Researcher: The target is a SKP1-like protein, and the site is a mostly helical surface where aliphatic and aromatic side chains lie among charged ones. A binder has to cover the oily parts without stranding polar groups away from water. Ours is a nanobody.

Target sequence: MASTSKKIMLRSSDGEAFEVEEAVAVESQTIKHMIEDDCADNEIPVPNVTSKILAKVLEYCKKHVDAAADKEKIPEDDLKVWDADFVKVDQNTLFDLILAANYLNIKSLLDLTCQTVAEMIKGKTPEEIRKTFNIKNDFTPEEEEEVRRENQWAFE

Starting nanobody: QVQLVETGGGLVQAGGSLRLSCVASGGTSRIFAQGWFRQAPGKERDFVAGINIDDGSTYYQDSVKGRFTISRDNAKNTVYLQMNSLKPEDTAVYYCKALVLNPRNPGLFDGVWGRGTLVTVSS

Predicted structure:
């Protein structure tokens, strides 16, 4: 059984190493399972997450581990304010965080980031959403009309 | 991957009631909205009812309004369709659908379908 002082070495997709406490690393169920399979003797590769995004993911995990350990130092209301500020990032970073949280299976981070996107698109048409996020529309007119008809029920 | 499983279909007499359930698993944080669709023999799949997961807003096809109620139990990741005052015209395979956030999709959402559950309303 690992102690709270045990360190885990992670390597991002672009080659940067991160040394973190095991308690922080296991906020990711994906990394937790790798540690449980005795894969922690060497560094654990994180092949789908860049160093920029991994740093932000680990910042989130560290904050939440610390808050759980000392609720008087980091009250729940202060943590909610911190989370709201954490997702004040550019949209590409927000999307990269969603992809990273999904890959790493960090449910609380995935909930936070997906909720943030849901709030950003509330009341917008699909065209307004594409403009808000600068998403290229690769659909043909026929594909766009079909997607619009199939999904319209969710946007009214 | 998000997966959806419908249950609750069956044979019921006109005027009766059924409750359909749709249980979601696998990455459910990414579900933006869920809905029910139905397909009668020889017909296209038609919208029945929908629910936005974020704010709980609901939407209904006119022909079922007042008879059908969509609801969600967030703790169970389950969406329900309560069908009352059933008519033979409601006979169809009922499908659950989810719109799942995917930042890699140009449309932002993937549509995910369940396998369907048959509802037969006898006269």
């Amino acid at each position: 059984m690992a102690s709270t002082s045990k360190k885990i070495m992670l390597r991002s997709s672009d080659g940067e190493a991160f040394e973190v406490e095991e308690a922080v690393a296991v906020e990711s169920q994906t990394i937790k399972h790798m540690i449980e399979d005795d894969c922690a003797d060497n560094e654990i590769p994180v092949p789908n997450v860049t160093s920029k995004i991994l740093a932000k993911v680990l910042e989130y995990c560290k904050k939440h581990v610390d808050a759980a350990a000392d609720k008087e130092k980091i009250p729940e209301d202060d943590l909610k304010v911190w989370d709201a500020d954490f997702v004040k990032v550019d949209q590409n970073t927000l999307f990269d965080l969603i992809l990273a949280a999904n890959y790493l299976n960090i449910k609380s981070l995935l909930d936070l980031t997906c909720q943030t996107v849901a709030e950003m698109i509330k009341g917008k048409t699909p065209e307004e959403i594409r403009k808000t996020f600068n998403i290229k529309n690769d659909f043909t007119p026929e594909e766009e009309e079909e997607v619009r008809r199939e999904n319209q029920w969710a946007f009214e | 991957q998000v997966q959806l499983v419908e249950t609750g279909g069956g044979l019921v007499q006109a005027g009766g009631s059924l409750r359909l359930s749709c249980v979601a698993s696998g990455g459910t944080s990414r579900i933006f909205a869920q809905g029910w669709f139905r397909q009668a023999p020889g017909k296209e799949r038609d919208f029945v009812a929908g629910i936005n997961i974020d704010d709980g807003s609901t939407y209904y096809q006119d022909s079922v309004k007042g008879r059908f109620t969509i609801s969600r139990d967030n703790a169970k990741n389950t969406v329900y369709l309560q069908m009352n005052s059933l008519k033979p015209e409601d006979t169809a395979v009922y499908y659950c659908k989810a719109l799942v956030l995917n930042p890699r999709n140009p449309g932002l959402f993937d549509g995910v379908w369940g396998r369907g559950t048959l509802v037969t309303v006898s006269s």

Modeller: All structures and binding outcomes here are computed, with no measurements behind them. Numbering runs sequentially along each chain and follows no antibody scheme.

Researcher: The first variant has arginine in place of Asn52 in CDR2 and histidine in place of Gly111 in CDR3. Asn52 grazes target Ala154, and Gly111 has no steady partner. Is predicted binding preserved, improved or reduced?

Modeller: Improved, so this becomes the current lead. Arg52 lightly touches target Ala118, Lys122 and Ala154, and His111 brushes target Asn151. Longer reach may help, but neither substitution can be credited alone.

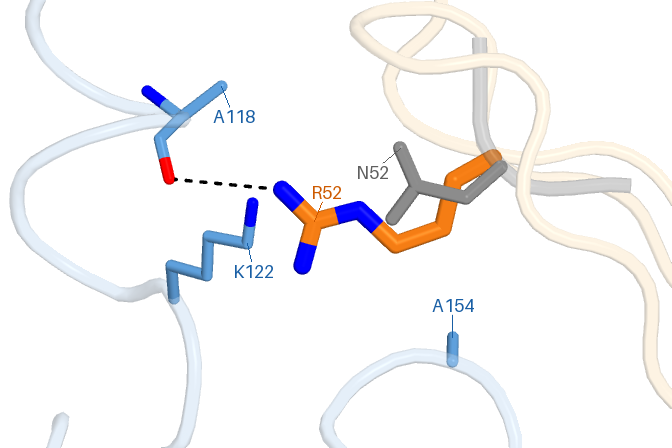
Arginine in place of Asn52 near target Ala118, Lys122 and Ala154, with the old side chain gray, the new one orange and target residues blue. Here and below, any dashes link polar atoms that lie close in one sampled model; the description keeps to bonds found in a majority of the models.

Researcher: Leu101 in CDR3 rests against target Cys114 and Val117. Does lysine in its place raise, lower or preserve predicted binding?

Modeller: It lowers it sharply, and no reliable bound arrangement emerges. Burying a charge against these nonpolar side chains is probably too costly.

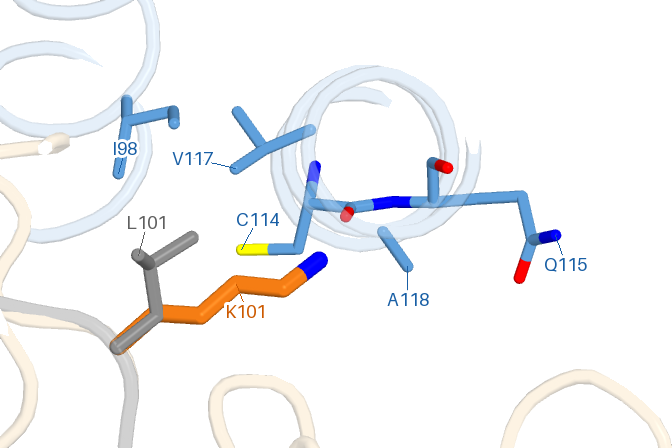
Lysine in place of Leu101, laid onto the earlier design's pose, with target Ile98, Cys114, Gln115, Val117 and Ala118.

Researcher: With asparagine in place of Leu101, at that same contact, is predicted binding better than the current lead's?

Modeller: No, it declines steeply, again without a dependable placement. Asparagine is neutral, so charge cannot explain both results. The shared problem is likely the loss of leucine's hydrophobic fit.

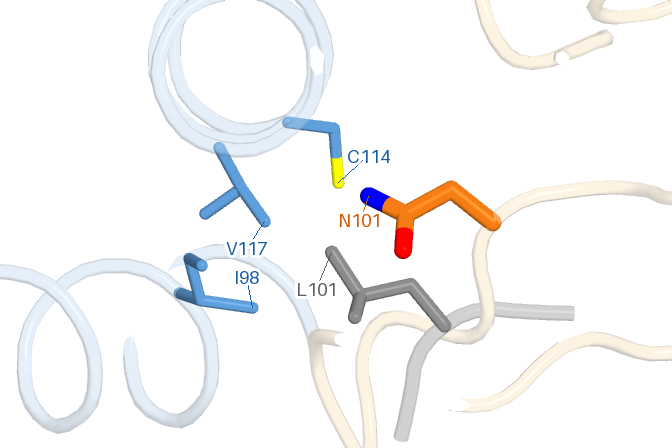
Asparagine in place of Leu101, with target Ile98, Cys114 and Val117.

Researcher: Arg30 in CDR1 hydrogen-bonds to target Asn102 and lies against it, Leu110 and Cys114. How does predicted binding fare with serine in place of Arg30?

Modeller: It is reduced. Ser30 only grazes target Cys114. Arginine offers a long hydrocarbon stem as well as a polar tip, and serine seems too short to stand in for either.

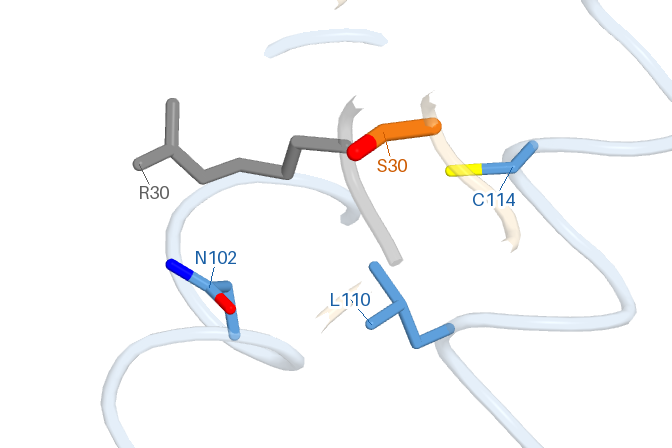
Serine in place of Arg30, with target Asn102, Leu110 and Cys114.

Researcher: Take asparagine in place of Arg52 and methionine in place of Pro103. Arg52 skims target Ala118, Lys122 and Ala154, while Pro103 in CDR3 sits on target Phe95, Ile98 and Leu99. Does the pair raise, lower or preserve modelled binding?

Modeller: It lowers it greatly, leaving no trustworthy complex to inspect. Proline's ring may both shape the loop and fit that patch, but the reversion at 52 could also be responsible.

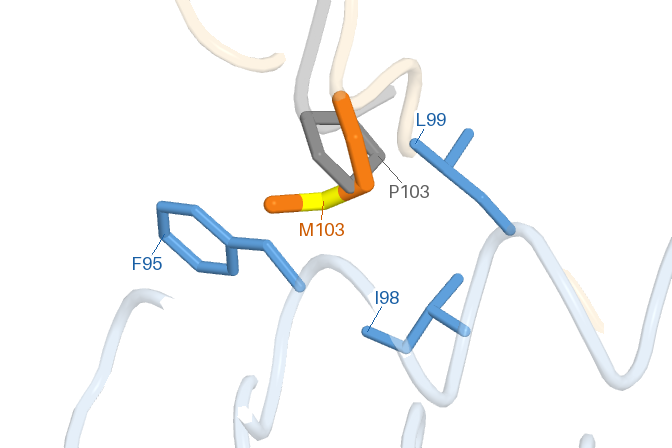
Methionine in place of Pro103, with target Phe95, Ile98 and Leu99.

Researcher: Asp54 in CDR2 contacts target Ala118, and Pro106 in CDR3 brushes target Ile135 and Lys136. Does arginine in place of Asp54, with tyrosine in place of Pro106, improve on the current lead?

Modeller: No, predicted binding declines. Arg54 meets target Gln115, Tyr106 lies against target Lys136 and Asp138, and binder Arg52 gains a hydrogen bond to the backbone of target Ala154. These added contacts do not explain the decline.

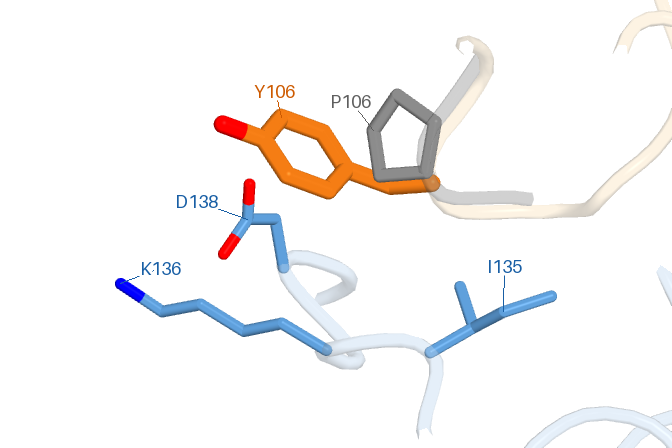
Tyrosine in place of Pro106, with target Ile135, Lys136 and Asp138.

Researcher: Arg52 has only its light contacts, and Arg104 in CDR3 leans on target Leu99. Is predicted binding preserved, improved or reduced with glycine in place of Arg52 and tyrosine in place of Arg104?

Modeller: Much reduced. Gly52 makes no lasting contact, while Tyr104 keeps target Leu99 and hydrogen-bonds to target Asp96. Glycine may cost CDR2 reach and rigidity, though the two effects cannot be separated.

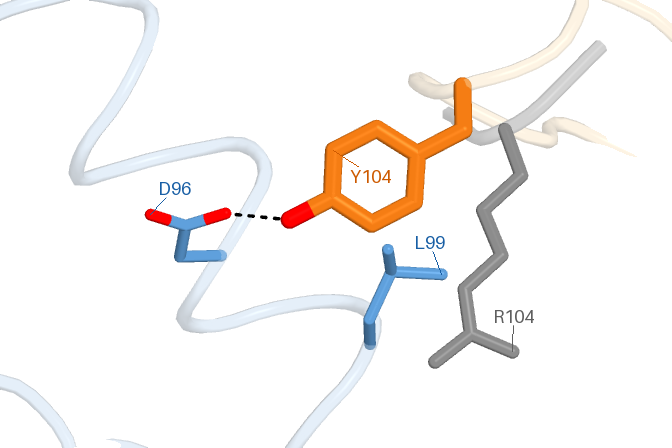
Tyrosine in place of Arg104, with target Asp96 and Leu99.

Researcher: Does tyrosine in place of Asp54, which sits against target Ala118, raise, lower or preserve predicted binding?

Modeller: It raises it, and the current lead now carries Tyr54. The ring lies against target Ala118 and Lys122. Binder Ala33 and Leu99 also gain contact with target Ala154, and binder Tyr59 hydrogen-bonds to target Gln152. An aromatic ring probably covers alanine's methyl group and lysine's stem better than a carboxylate does.

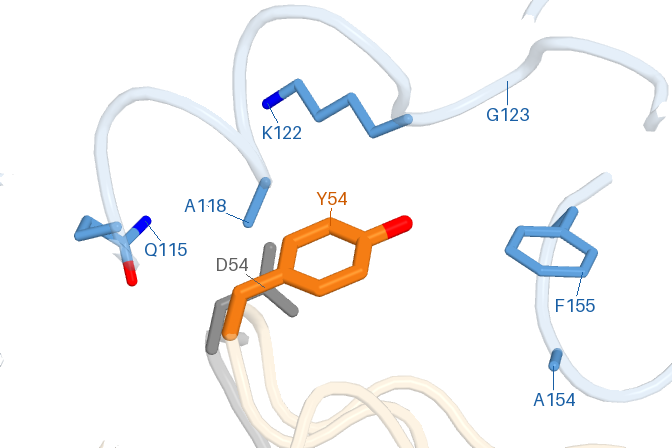
Tyrosine in place of Asp54, with target Gln115, Ala118, Lys122, Gly123, Ala154 and Phe155.

Researcher: Now consider isoleucine in place of Tyr54 and serine in place of Arg104. The tyrosine covers target Ala118 and Lys122, and the arginine target Leu99. Is predicted binding improved?

Modeller: No, it declines. Ile54 contacts target Gln115, Ala118 and Glu119, while Ser104 hardly reaches Leu99. Binder Asp55 gains a salt bridge to target Lys122, but binder Arg52 comes near that same positive charge, and Tyr59 loses its hydrogen bond. Poorer packing at either substituted position could contribute.

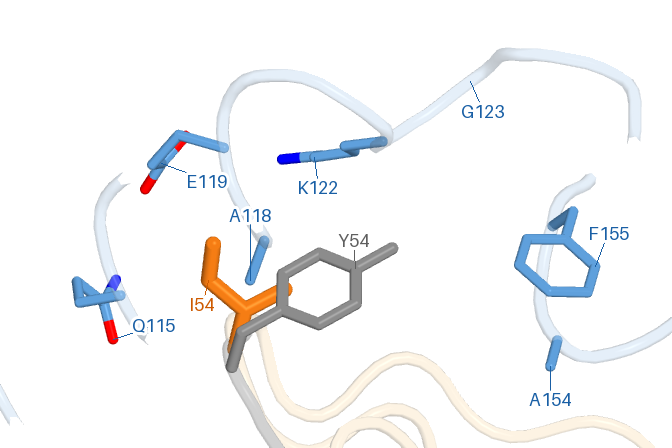
Isoleucine in place of Tyr54, with target Gln115, Ala118, Glu119, Lys122, Gly123, Ala154 and Phe155.

Researcher: Lys97 in CDR3 just touches target Trp153. What happens to predicted binding with methionine in its place?

Modeller: It is reduced. Met97 grazes target Glu150 and Trp153. Binder Leu99 and His111 gain contacts with target Asn151, but binder Ala33, Phe37 and Tyr59 lose interactions with target Ala154, Trp153 and Gln152, respectively. The lysine may help seat this target segment despite its light contact.

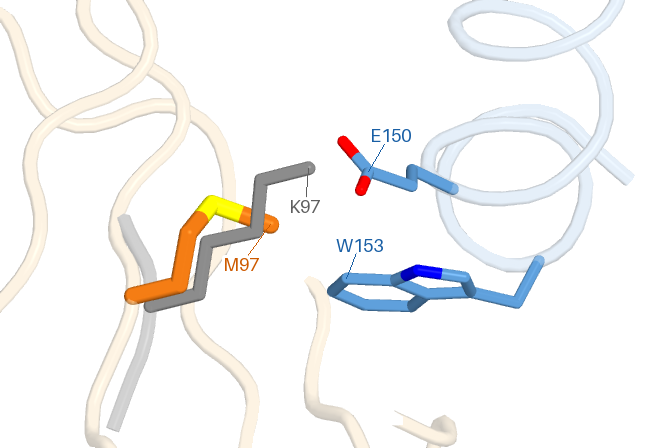
Methionine in place of Lys97, with target Glu150 and Trp153.

Researcher: In the current lead, Arg30 lies on target Leu110 and Cys114, and Arg52 hydrogen-bonds to the backbone of target Gln152, Trp153 and Ala154. Does tyrosine in place of Arg30, with serine in place of Arg52, raise, lower or preserve expected binding?

Modeller: It lowers it severely, and the binder cannot be placed with confidence. Serine is unlikely to span those backbone groups, and a rigid ring at 30 may also fit poorly.

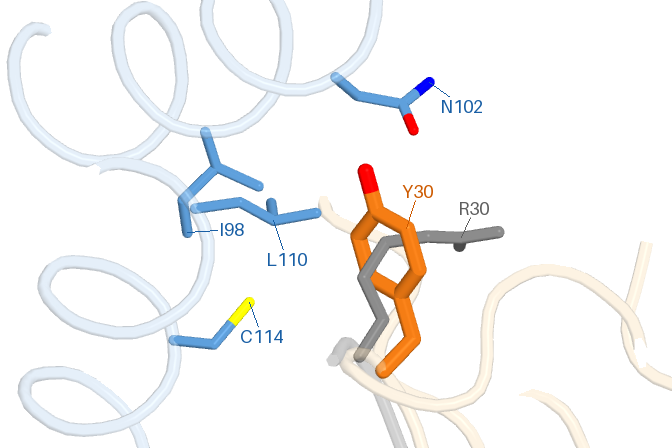
Tyrosine in place of Arg30, with target Ile98, Asn102, Leu110 and Cys114.

Researcher: Phe32 in CDR1 contacts target Ala118, Ile121 and Phe155, while Asp55 in CDR2 has no steady partner. Does leucine in place of Phe32, with alanine in place of Asp55, improve on the current lead?

Modeller: Yes, predicted binding improves, and both are carried forward. Leu32 only skims target Cys114, Ala118 and Ile121, and Ala55 stays free. Binder Tyr54, Lys97 and Phe109 gain packing against target Cys114, Trp153 and Ile129, respectively, while Tyr54 leaves target Lys122 and binder Leu99 leaves target Trp153 and Ala154. Smaller side chains may let their neighbours settle, but the contacts give no clear cause.

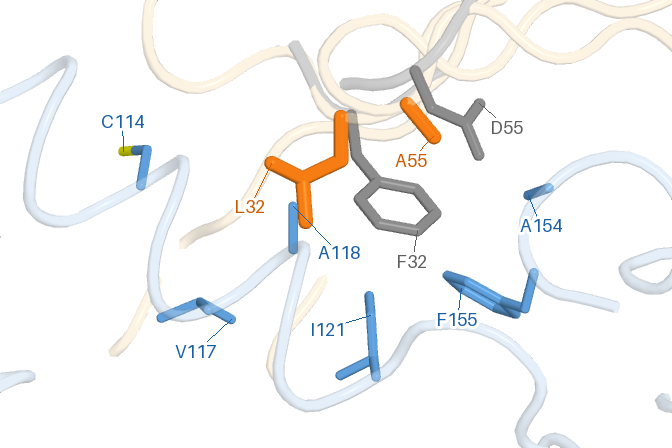
Leucine in place of Phe32 and alanine in place of Asp55, with target Cys114, Val117, Ala118, Ile121, Ala154 and Phe155.

Researcher: Gly35 in CDR1 grazes target Trp153, and Tyr54 now covers target Cys114, Gln115 and Ala118. Is predicted binding preserved, improved or reduced with tyrosine in place of Gly35 and phenylalanine in place of Tyr54?

Modeller: Greatly reduced. Phe54 keeps the same partners and Tyr35 meets target Ala154, but binder Ala33 and Phe37 both lose target Trp153. Bulk at 35 plausibly displaces that tryptophan, although the missing hydroxyl at 54 may matter too.

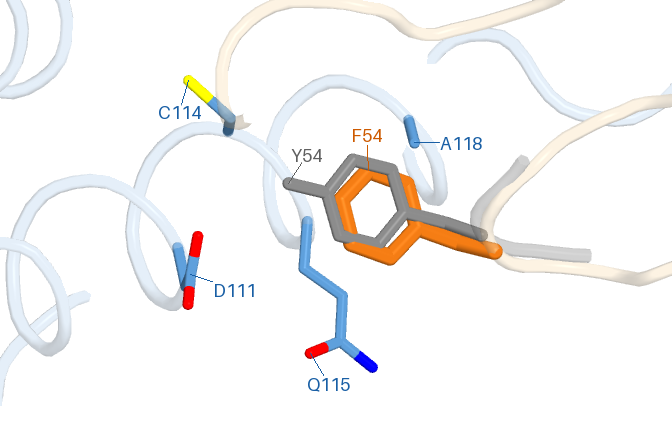
Phenylalanine in place of Tyr54, with target Asp111, Cys114, Gln115 and Ala118.

Researcher: Gln34 in CDR1 brushes target Trp153. Arg52 bonds to the backbone of target Gln152 and Trp153 and rests on Ala154. Does tyrosine in place of each raise, lower or preserve computed binding?

Modeller: It lowers it sharply. Tyr34 has no stable contact, Tyr52 only skims target Trp153, Ala154 and Phe155, and binder Tyr59 loses its bond to target Gln152. Tyrosine probably cannot replace arginine's several hydrogen-bond donors, though position 34 may share the blame.

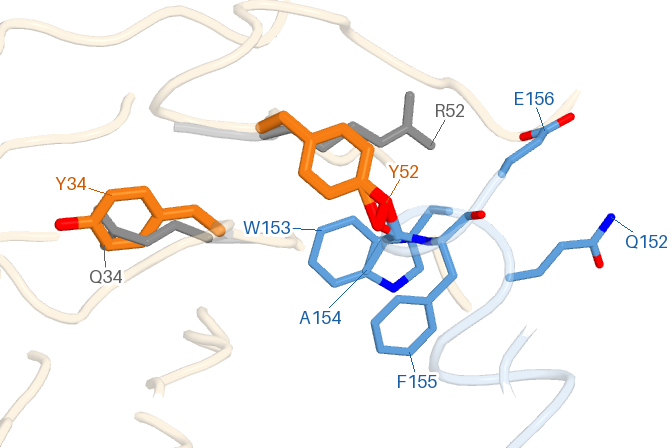
Tyrosines in place of Arg52 and Gln34, with target Gln152, Trp153, Ala154, Phe155 and Glu156.

Researcher: Take histidine in place of Tyr54, which covers target Cys114, Gln115 and Ala118, and arginine in place of CDR3's Gly107, which grazes target Ile135. Is predicted binding better?

Modeller: No, it falls a long way. His54 contacts target Gln115, Ala118 and Glu119. Arg107 hydrogen-bonds to target Asn92 and lies against Phe95, Phe133 and Ile135. Binder Pro106 takes over target Phe95 and Ile98 from Pro103, suggesting an unfavorable loop rearrangement, though the smaller, more polar ring at 54 could also contribute.

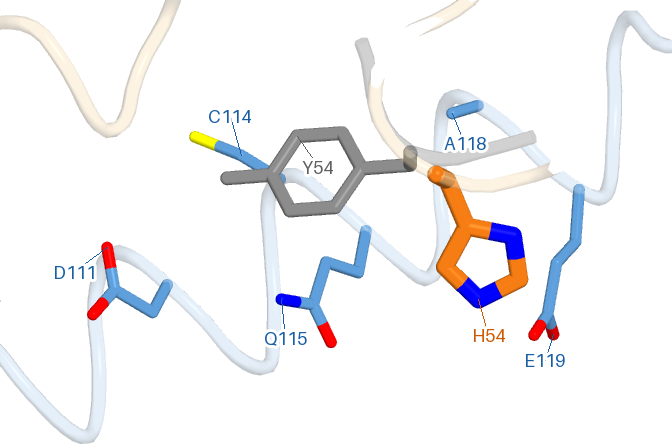
Histidine in place of Tyr54, with target Asp111, Cys114, Gln115, Ala118 and Glu119.

Researcher: In CDR3, Leu101 meets target Cys114 and Val117, and Leu108 meets target Phe95, Phe133 and Ile135. How does predicted binding fare with glutamine in place of Leu101 and threonine in place of Leu108?

Modeller: It is much reduced, with no credible bound structure. Both substitutions put polar groups against oily surfaces. That fits the earlier results at 101, so threonine's share is unknown.

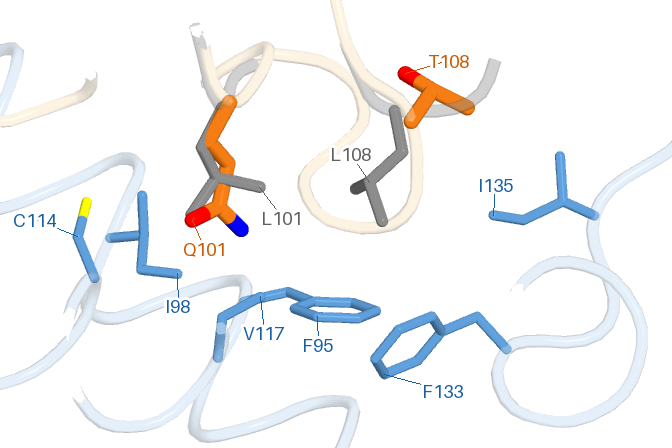
Glutamine in place of Leu101 and threonine in place of Leu108, with target Phe95, Ile98, Cys114, Val117, Phe133 and Ile135.

Researcher: Which design comes out best overall?

Modeller: The one carrying Leu32, Arg52, Tyr54, Ala55 and His111. Its predicted binding is far better than the starting nanobody's, and its interface is modelled with confidence.

Final sequence: QVQLVETGGGLVQAGGSLRLSCVASGGTSRILAQGWFRQAPGKERDFVAGIRIYAGSTYYQDSVKGRFTISRDNAKNTVYLQMNSLKPEDTAVYYCKALVLNPRNPGLFDHVWGRGTLVTVSS

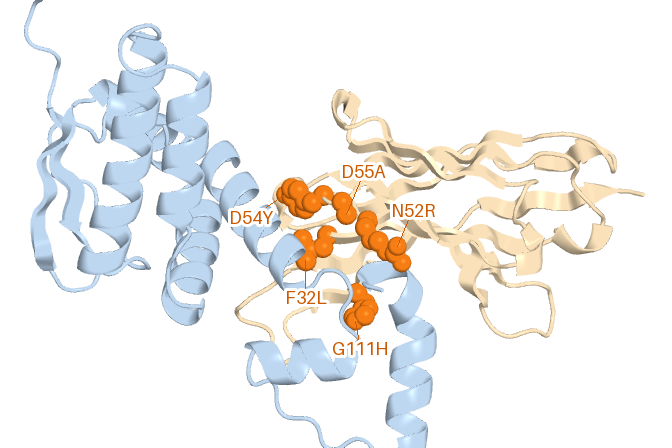
The whole final complex, with the target pale blue, the binder pale orange and side chains that differ from the start as orange spheres.

Researcher: What does this target want from a binder?

Modeller: The predictions favor a hydrophobic CDR3 face. The clearest case is Leu101 against target Cys114 and Val117. Binder Pro103 and Leu108 cover the patch around target Phe95, and binder Phe109 meets target Ile121, Ile129 and Phe155.

Around that core, they favor tyrosine over aspartate at 54, beside target Ala118, and arginine's long stem at 30, against target Leu110 and Cys114. Arginine also appears preferred at 52, donating hydrogen bonds to the backbone of target Gln152 and Trp153, although it is never varied alone. Binder Ala33, Phe37, Phe47, Tyr59 and Lys97 surround target Trp153, while binder Ser29 hydrogen-bonds to target Lys107 and Asp111.

The predictions argue against polar or charged side chains at binder position 101, serine at 30 and methionine at 97. Less certainly, because the evidence comes from paired substitutions, they favor keeping Pro103 and Arg104 and avoiding bulk in place of Gly35 or Gly107, even where it adds contacts.